# Mutating a nanobody against a HicB family protein

The target is a predicted nuclease of the RNase H fold, HicB family, from Paraburkholderia.

Target sequence: MNILTIDNHRAVVTYDPDTDMLRGEFLGLNGGADFYASDIPTLKAEGSRSLAAFLEVCKENGIDPFRHFSGRFNARINPELHARAVETAAAEGISLNQLIERAIEHEVMT

Starting nanobody, numbered sequentially along the chain: DVQLVESGGGLVQPGGSLRLSCAASGRTFRIYAMGWFRQAPGKAREFVVAISRDGSTKDAVSLEGRFTISRDNAKNTVYLQINSLRPEDTAVYYCASTRFWLLPLFERGSALLYWGQGTLVTVSS

Structure prediction before any mutation:
């Protein structure tokens, strides 16, 4: 996964066959402000302009520009793994939620 | 800029079906989000449905699955399928586009949307 940081916001960069360009998609926005260019320096400039325009449109319309996550979600996992997670949490004296948060942190922070 | 031309409106009977088309000119169609609005006589224009460039859709009104948006990027065309037509669906239907995928802009009918000229759908007894 190719990530750029533009004005402290992360964007995923991919090749877009429909336009034959690089396509940037911001993560964490309450919508889409995608940007396109044929090279990385131009793509970064387009991303900055697109983000600024998106934020201004949100401000003018009273819209929260960012997605918010509650920290709550549902998962369905292998039953044997579920049992082992419960046993591991108990052995460590922590909740299943705490174990899961730690595991997710290790996976996404490495 | 994009230019939008709606077609497919007409007179239909209640319970019937109709497919509206919106042809977009210009290469920018492929990166734009698209939507349908309608305006009944004497009423404010209201949001019906929108579709992102990648095909994700959102309804702003509970329409019981009667309104379905789709897009064909090869033909630069977006469609509105209307099923189980009712007299209250009588309206001028407008196609709209914007570069941002932001549902409140569609729901509010923001000035940042590019609009077509509209096509009339009449549902008569």
């Amino acid at each position: 996964m190719n990530i750029l940081t533009i004005d402290n916001h992360r964007a995923v960069v991919t090749y877009d066959p429909d336009t034959d360009m690089l396509r940037g998609e911001f993560l964490g926005l309450n919508g889409g402000a995608d940007f396109y260019a044929s090279d990385i320096p131009t793509l970064k400039a387009e991303g900055s302009r697109s983000l600024a325009a998106f934020l201004e449109v949100c401000k003018e319309n009273g819209i929260d520009p960012f997605r918010h996550f509650s920290g709550r979600f549902n998962a369905r996992i292998n039953p044997e793994l579920h049992a082992r997670a419960v046993e591991t949490a108990a052995a460590e004296g922590i909740s299943l939620n705490q174990l899961i948060e730690r595991a997710i942190e290790h996976e996404v922070m490495t | 800029d994009v230019q939008l031309v709606e077609s497919g409106g007409g007179l239909v009977q209640p319970g019937g079906s109709l497919r509206l088309s919106c042809a977009a000119s210009g290469r920018t169609f492929r990166i734009y989000a698209m939507g349908w609005f309608r305006q009944a006589p004497g009423k404010a224009r209201e949001f019906v449905v929108a579709i992102s460039r990648d095909g994700s859709t959102k309804d702003a009104v509970s329409l019981e699955g009667r309104f379905t948006i789709s897009r064909d990027n090869a033909k630069n065309t977006v469609y509105l399928q209307i099923n189980s037509l009712r007299p209250e669906d009588t309206a001028v239907y407008y196609c709209a586009s914007t570069r941002f995928w932001l549902l409140p802009l569609f729901e509010r009918g923001s000035a940042l949307l590019y609009w077509g000229q509209g096509t009339l759908v009449t549902v008569s007894s």

Every structure and every effect on binding described here comes from computational prediction, not laboratory measurement.

## Trp101Phe

Problem: Rank Trp101Phe against the starting design: which is predicted to bind more strongly?

Solution: The starting design, which remains the running best. In CDR3, Trp101 forms a backbone-to-backbone hydrogen bond with target Gly32. Phenylalanine has the same backbone, yet the variant cannot be placed reliably, suggesting that the larger indole ring helps seat the loop.

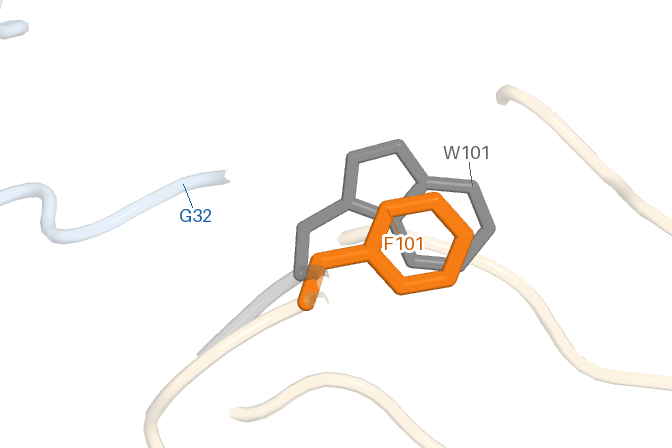
Trp101Phe beside target Gly32, with the old side chain gray, the new one orange and the target blue. Here and below, any dashes link polar atoms that lie close in one sampled model; a bond that most other predictions lack is treated as absent in the text.

## Tyr32Phe/Leu112Ala

Problem: Is Tyr32Phe/Leu112Ala predicted to bind worse than the running best?

Solution: No, it is predicted to bind better, and both mutations carry forward. CDR1 position 32 loses a hydroxyl and has no stable contact either way. Shortening Leu112 in CDR3 gives up contact with target Val57, while binder Leu105 gains packing and Ser110 a hydrogen bond, both with target Asn61. The loop may settle more favorably, but neither mutation can be credited alone.

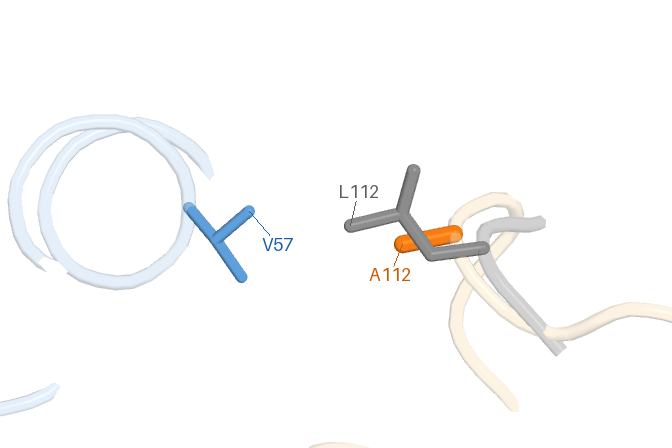
Leu112Ala beside target Val57.

## Asp54Trp/Arg99Tyr

Problem: Would Asp54Trp/Arg99Tyr be expected to raise or lower binding?

Solution: Lower it sharply, by prediction. Asp54 in CDR2 forms a salt bridge with target Arg23, and Arg99 in CDR3 hydrogen-bonds to the target's Ser50 and Asp34 backbone. With two bulky aromatics, no dependable pose emerges, perhaps because those polar links are disrupted.

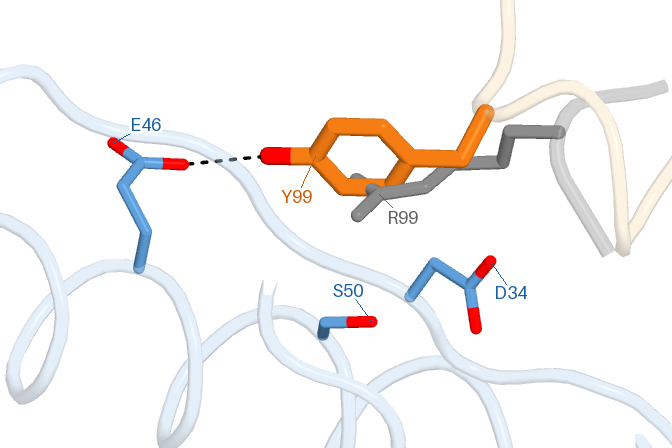
Arg99Tyr with target Asp34, Glu46 and Ser50.

## Ile31Leu/Phe100Asn

Problem: Briefly, what does Ile31Leu/Phe100Asn do to predicted binding?

Solution: It impairs it severely. Ile31 in CDR1 rests against target Tyr36, and Phe100 in CDR3 covers target Ala33, Ala53, Phe54 and Val57. The variant's placement is uncertain. Small, polar asparagine seems ill suited to that hydrophobic patch, though leucine's different branching may also matter.

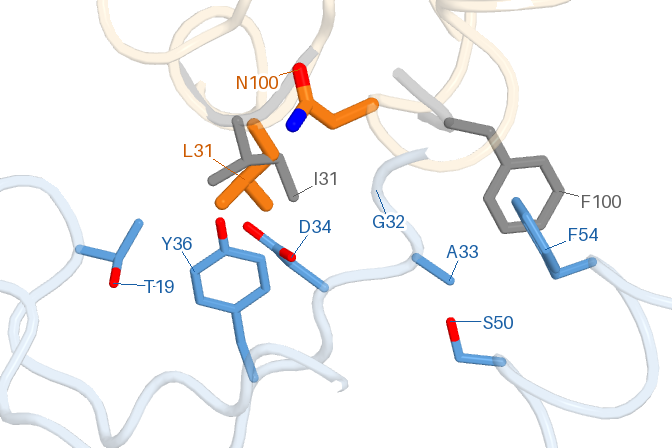
Ile31Leu/Phe100Asn laid onto the earlier pose, near target Ala33, Tyr36 and Phe54.

## Phe29Lys

Problem: Does Phe29Lys weaken predicted binding?

Solution: No, it greatly strengthens it in the model and joins the running best. Phe29 in CDR1 has no consistent partner, whereas lysine lies against target Thr19, Met21 and Tyr36, presumably using its long hydrocarbon stem. Binder Phe32 now reaches target Glu25, Gly32 and Ala33. These gains apparently outweigh the loss of binder Ile31 on target Tyr36, binder Pro104 on target Ile63, and the salt bridge from binder Asp54 to target Arg23.

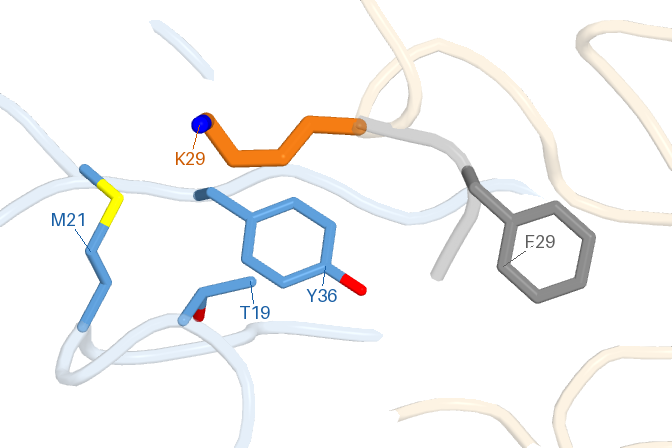
Phe29Lys with target Thr19, Met21 and Tyr36, the old binder laid onto the new pose.

## Arg53Asp

Problem: Which should bind more strongly, Arg53Asp or the running best?

Solution: The running best, by a wide predicted margin. Arg53 in CDR2 forms a salt bridge with target Asp16, hydrogen-bonds to target Tyr36 and leans on target Arg23 despite their like charges. Aspartate is shorter and probably repelled by the target's acidic residues, and no convincing complex results.

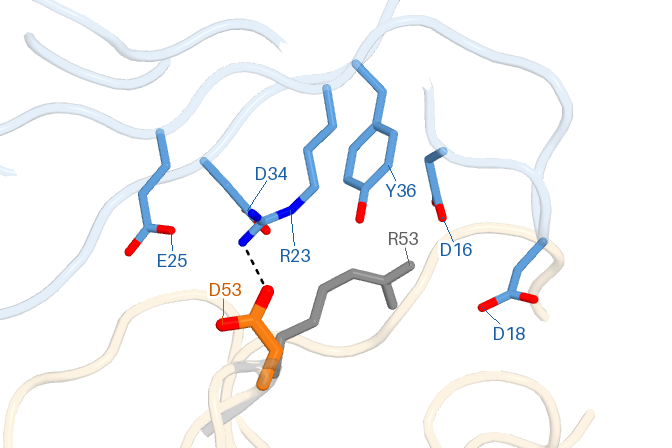
Arg53Asp among target Asp16, Asp18, Arg23 and Tyr36.

## Trp101Tyr

Problem: Is Trp101Tyr expected to bind worse than the running best?

Solution: Yes, the prediction is far worse. Tyrosine keeps the packing on target Gly31 and the backbone hydrogen bond to target Gly32, but no longer lies against the latter. Binder Lys29 also trades its packing for salt bridges with target Asp16 and Asp18 and a backbone hydrogen bond to target Arg23. Glycines leave the main chain exposed, and tryptophan may cover it better than either smaller aromatic.

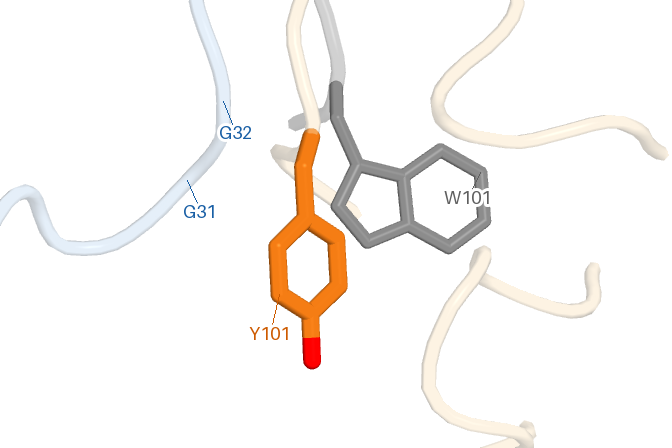
Trp101Tyr beside target Gly31 and Gly32.

## Phe100Met/Leu102Tyr

Problem: Relative to the running best, should Phe100Met/Leu102Tyr raise or lower binding?

Solution: Predicted binding falls steeply. These CDR3 residues share the target helix at Phe54 and Val57, with binder Leu102 also reaching target Cys58. The variant finds no clear pose, hinting that shape matters here as well as hydrophobicity.

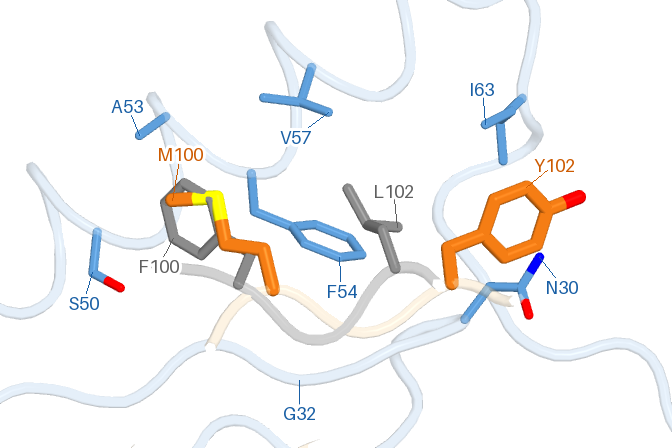
Phe100Met/Leu102Tyr near target Ala53, Phe54, Val57 and Ile63.

## Phe32Met/Arg53Thr

Problem: In short, how does Phe32Met/Arg53Thr affect modelled binding?

Solution: It impairs it greatly. Binder Phe32 spans target Glu25, Gly32, Ala33 and Asp34. Methionine lacks that flat ring, and threonine cannot replace arginine's salt bridge to target Asp16. Either loss could explain why the variant has no trustworthy placement.

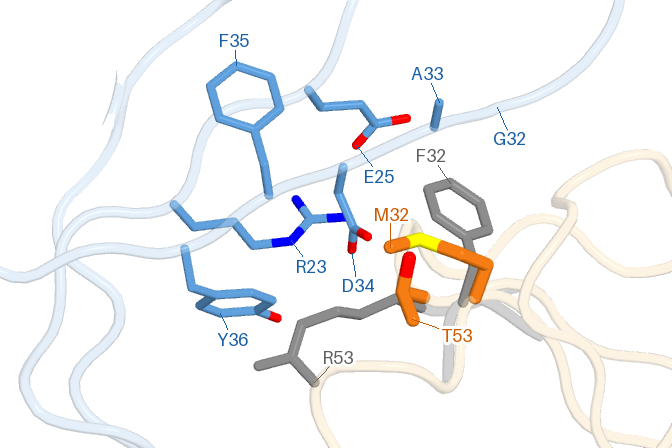
Phe32Met/Arg53Thr laid onto the earlier pose, near target Arg23, Glu25, Asp34 and Tyr36.

## Lys29Ser/Phe32Pro

Problem: Does Lys29Ser/Phe32Pro weaken binding in the model?

Solution: Yes, drastically, and the pose becomes uncertain. Serine is probably too short to span target Thr19, Met21 and Tyr36, while proline removes the aromatic contact around target Gly32 and may distort CDR1.

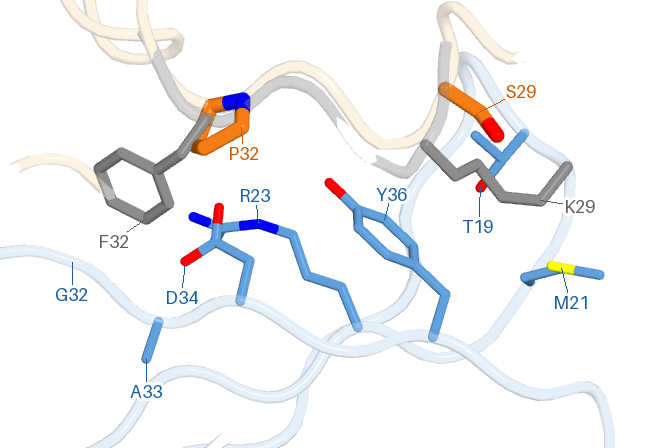
Lys29Ser/Phe32Pro with target Thr19, Met21, Gly32 and Tyr36.

## Ile31Val/Ser56Ile

Problem: Rank Ile31Val/Ser56Ile against the running best: which is the stronger predicted binder?

Solution: The variant is predicted to be stronger and becomes the running best. Neither position 31 in CDR1 nor 56 in CDR2 holds a steady target contact, before or after. Binder Asp54 regains its salt bridge with target Arg23, which suggests an indirect effect, but the contacts do not show which mutation is responsible.

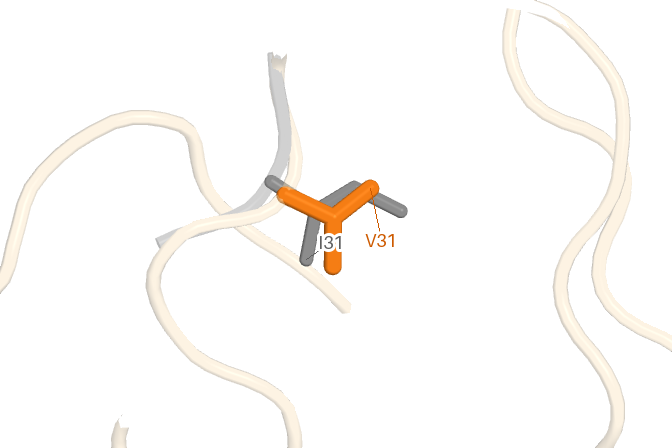
Ile31Val, with no target residue close enough to draw.

## Lys29Phe

Problem: Is Lys29Phe a worse predicted binder than the running best?

Solution: Yes, much worse in the model. Phenylalanine gives up target Thr19, Met21 and Tyr36, and binder Phe32 leaves target Glu25, Gly32 and Ala33. Binder Arg30, Val31 and Pro104 pick up contacts like those of the starting design, without making up the loss. Lysine thus appears to influence how CDR1 as a whole sits.

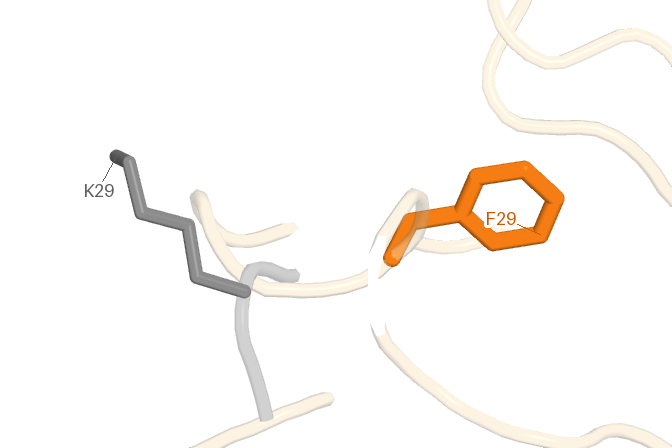
Lys29Phe, the old binder laid onto the new pose, with no target residue near enough to draw.

## Asp54Asn/Leu105Asp

Problem: Would Asp54Asn/Leu105Asp be expected to raise or lower binding?

Solution: Lower it substantially, the model indicates, leaving no reliable pose. Asparagine removes the charge that pairs with target Arg23. Aspartate adds a charge where Leu105 in CDR3 nestles against target Asn61 and Ile63, and burying it is likely costly. Either mutation could be responsible.

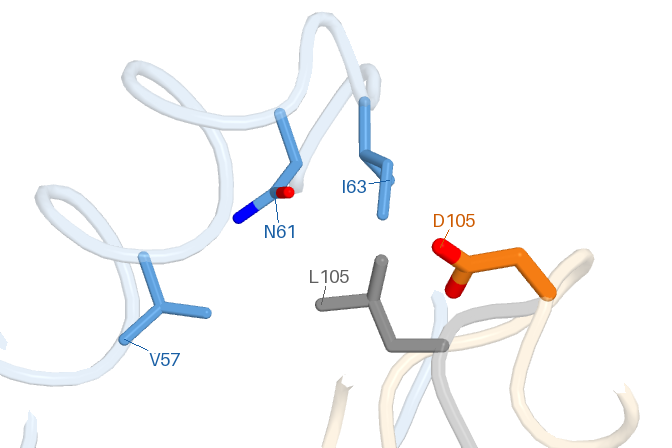
Leu105Asp laid onto the earlier pose, beside target Val57, Asn61 and Ile63.

## Phe100Tyr/Leu105Phe

Problem: Briefly, what happens to predicted binding with Phe100Tyr/Leu105Phe?

Solution: It drops a long way, and the variant cannot be docked with confidence. Tyrosine brings a hydroxyl to the nonpolar patch around target Phe54, and phenylalanine adds bulk beside target Asn61 and Ile63. This pair does not separate the two effects.

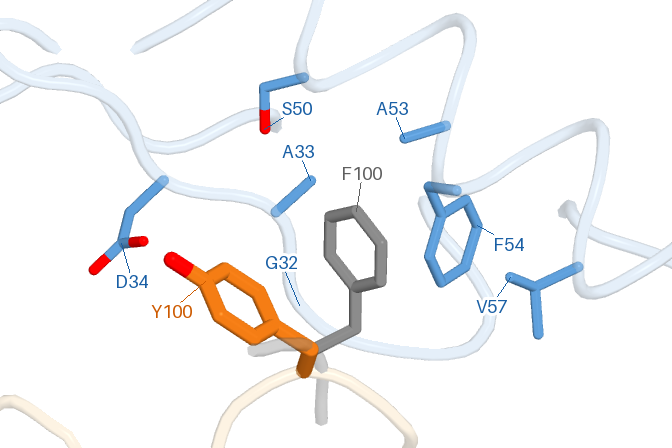
Phe100Tyr with target Ala33, Ala53, Phe54 and Val57.

## Lys29His/Arg53Ile

Problem: Does Lys29His/Arg53Ile weaken computed binding?

Solution: Yes, severely. Of lysine's partners, histidine retains only target Tyr36. Isoleucine merely grazes target Arg23, Asp34 and Tyr36, losing arginine's hydrogen bond and its salt bridges to target Asp16 and Asp18. New packing of binder Arg99 on target Ser50 evidently does not compensate.

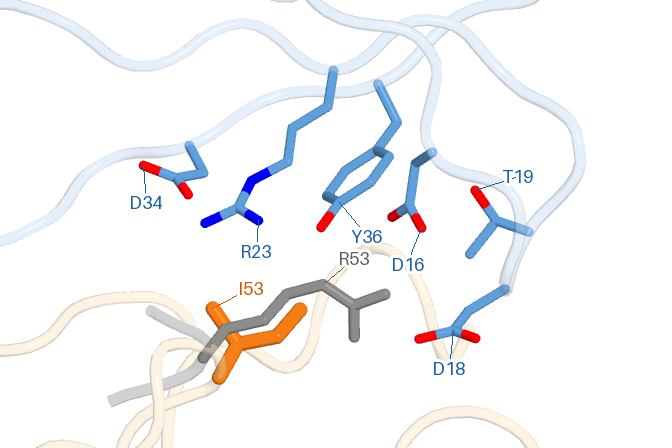
Arg53Ile among target Asp16, Asp18, Arg23 and Tyr36.

## Lys29Phe/Arg53Ile

Problem: Between Lys29Phe/Arg53Ile and the running best, which should bind more strongly?

Solution: The running best is predicted to be far stronger. Phe29 again lacks a stable partner, and binder Phe32 again loses most of its packing. Ile53 rests on target Asp34 but offers no charge. Since Lys29Phe is very costly alone, isoleucine's share is unclear.

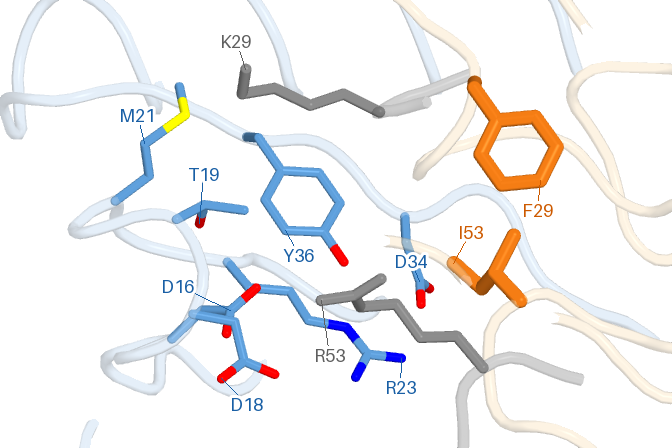
Lys29Phe/Arg53Ile near target Asp16, Asp18, Met21, Asp34 and Tyr36.

## Phe32Tyr/Trp101Gly

Problem: Is Phe32Tyr/Trp101Gly expected to bind worse than the running best?

Solution: Yes, far worse by prediction. Tyr32 gains hydrogen bonds to target Arg23 and Glu25 but leaves target Ala33 and Asp34. Gly101 only brushes target Asn30 and Gly31, and the backbone hydrogen bond to target Gly32 disappears. Binder Lys29 shifts from target Met21 and Tyr36 to target Asp16, which binder Arg53 releases. Losing the indole plausibly contributes, given the earlier Trp101 variants.

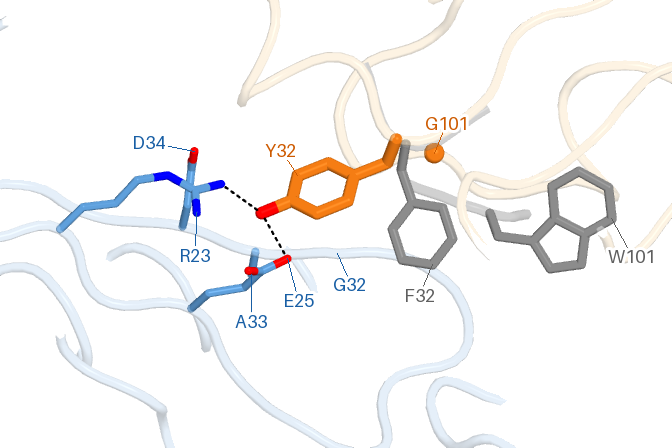
Phe32Tyr/Trp101Gly with target Arg23, Glu25 and Gly32, the old binder laid onto the new pose.

## Phe100Arg

Problem: Relative to the running best, would Phe100Arg raise or lower predicted binding?

Solution: Lower it, and greatly. Arginine puts a charge where the phenyl ring meets target Ala33, Ala53, Phe54 and Val57, none of which can neutralize it. That mismatch probably explains the lack of a credible pose.

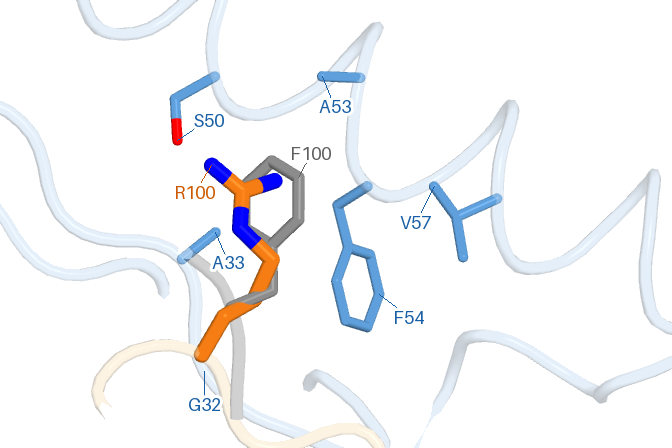
Phe100Arg facing target Ala33, Ala53, Phe54 and Val57.

## Phe100Tyr

Problem: What does Phe100Tyr alone do to predicted binding?

Solution: It impairs it badly, leaving the pose unresolved even with binder Leu105 intact. The only addition is a hydroxyl, so the patch around target Phe54 seems to lack either room or a suitable partner for it.

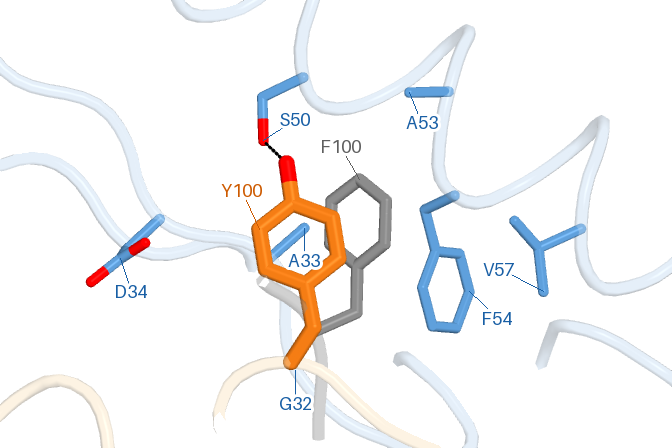
Phe100Tyr near target Ala33, Ser50, Phe54 and Val57.

## What the target wants from a binder

The overall best design carries Phe29Lys/Ile31Val/Tyr32Phe/Ser56Ile/Leu112Ala. It is predicted to bind far better than the starting nanobody, with a confidently modelled interface.

Final sequence: DVQLVESGGGLVQPGGSLRLSCAASGRTKRVFAMGWFRQAPGKAREFVVAISRDGITKDAVSLEGRFTISRDNAKNTVYLQINSLRPEDTAVYYCASTRFWLLPLFERGSAALYWGQGTLVTVSS

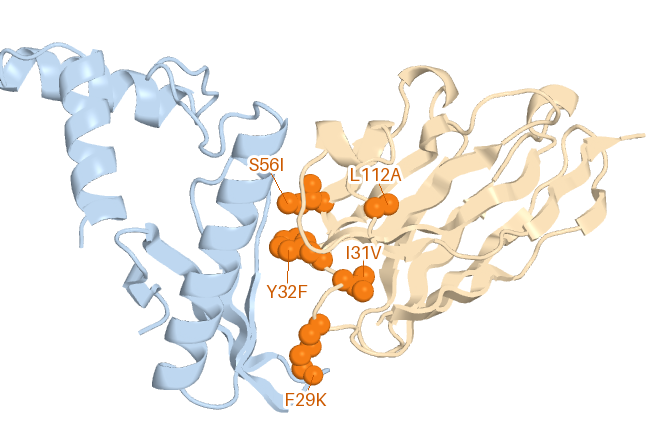
The final complex, with the target pale blue, the binder pale orange and side chains that differ from the start as orange spheres.

In CDR3, the predictions favor well-fitted hydrophobic side chains: Phe100 and Leu102 on the target helix around Phe54 and Val57, Leu105 beside target Asn61 and Ile63, and Trp101 across target Gly31 and Gly32. In CDR1, they favor the long Lys29 along target Thr19, Met21 and Tyr36, with Phe32 over target Glu25 and Gly32 to Asp34. In CDR2, they favor complementary charges, with Arg53 facing target Asp16 and Asp18, and Asp54 facing target Arg23.

Single mutations argue against a hydroxyl or positive charge at binder position 100, a smaller aromatic at 101, an acid at 53 and phenylalanine at 29. The preferences at binder positions 32, 54, 102 and 105 rest on paired mutations and are less certain, as are the separate contributions of Val31, Ile56 and Ala112, which accompany better predicted binding without steadily touching the target.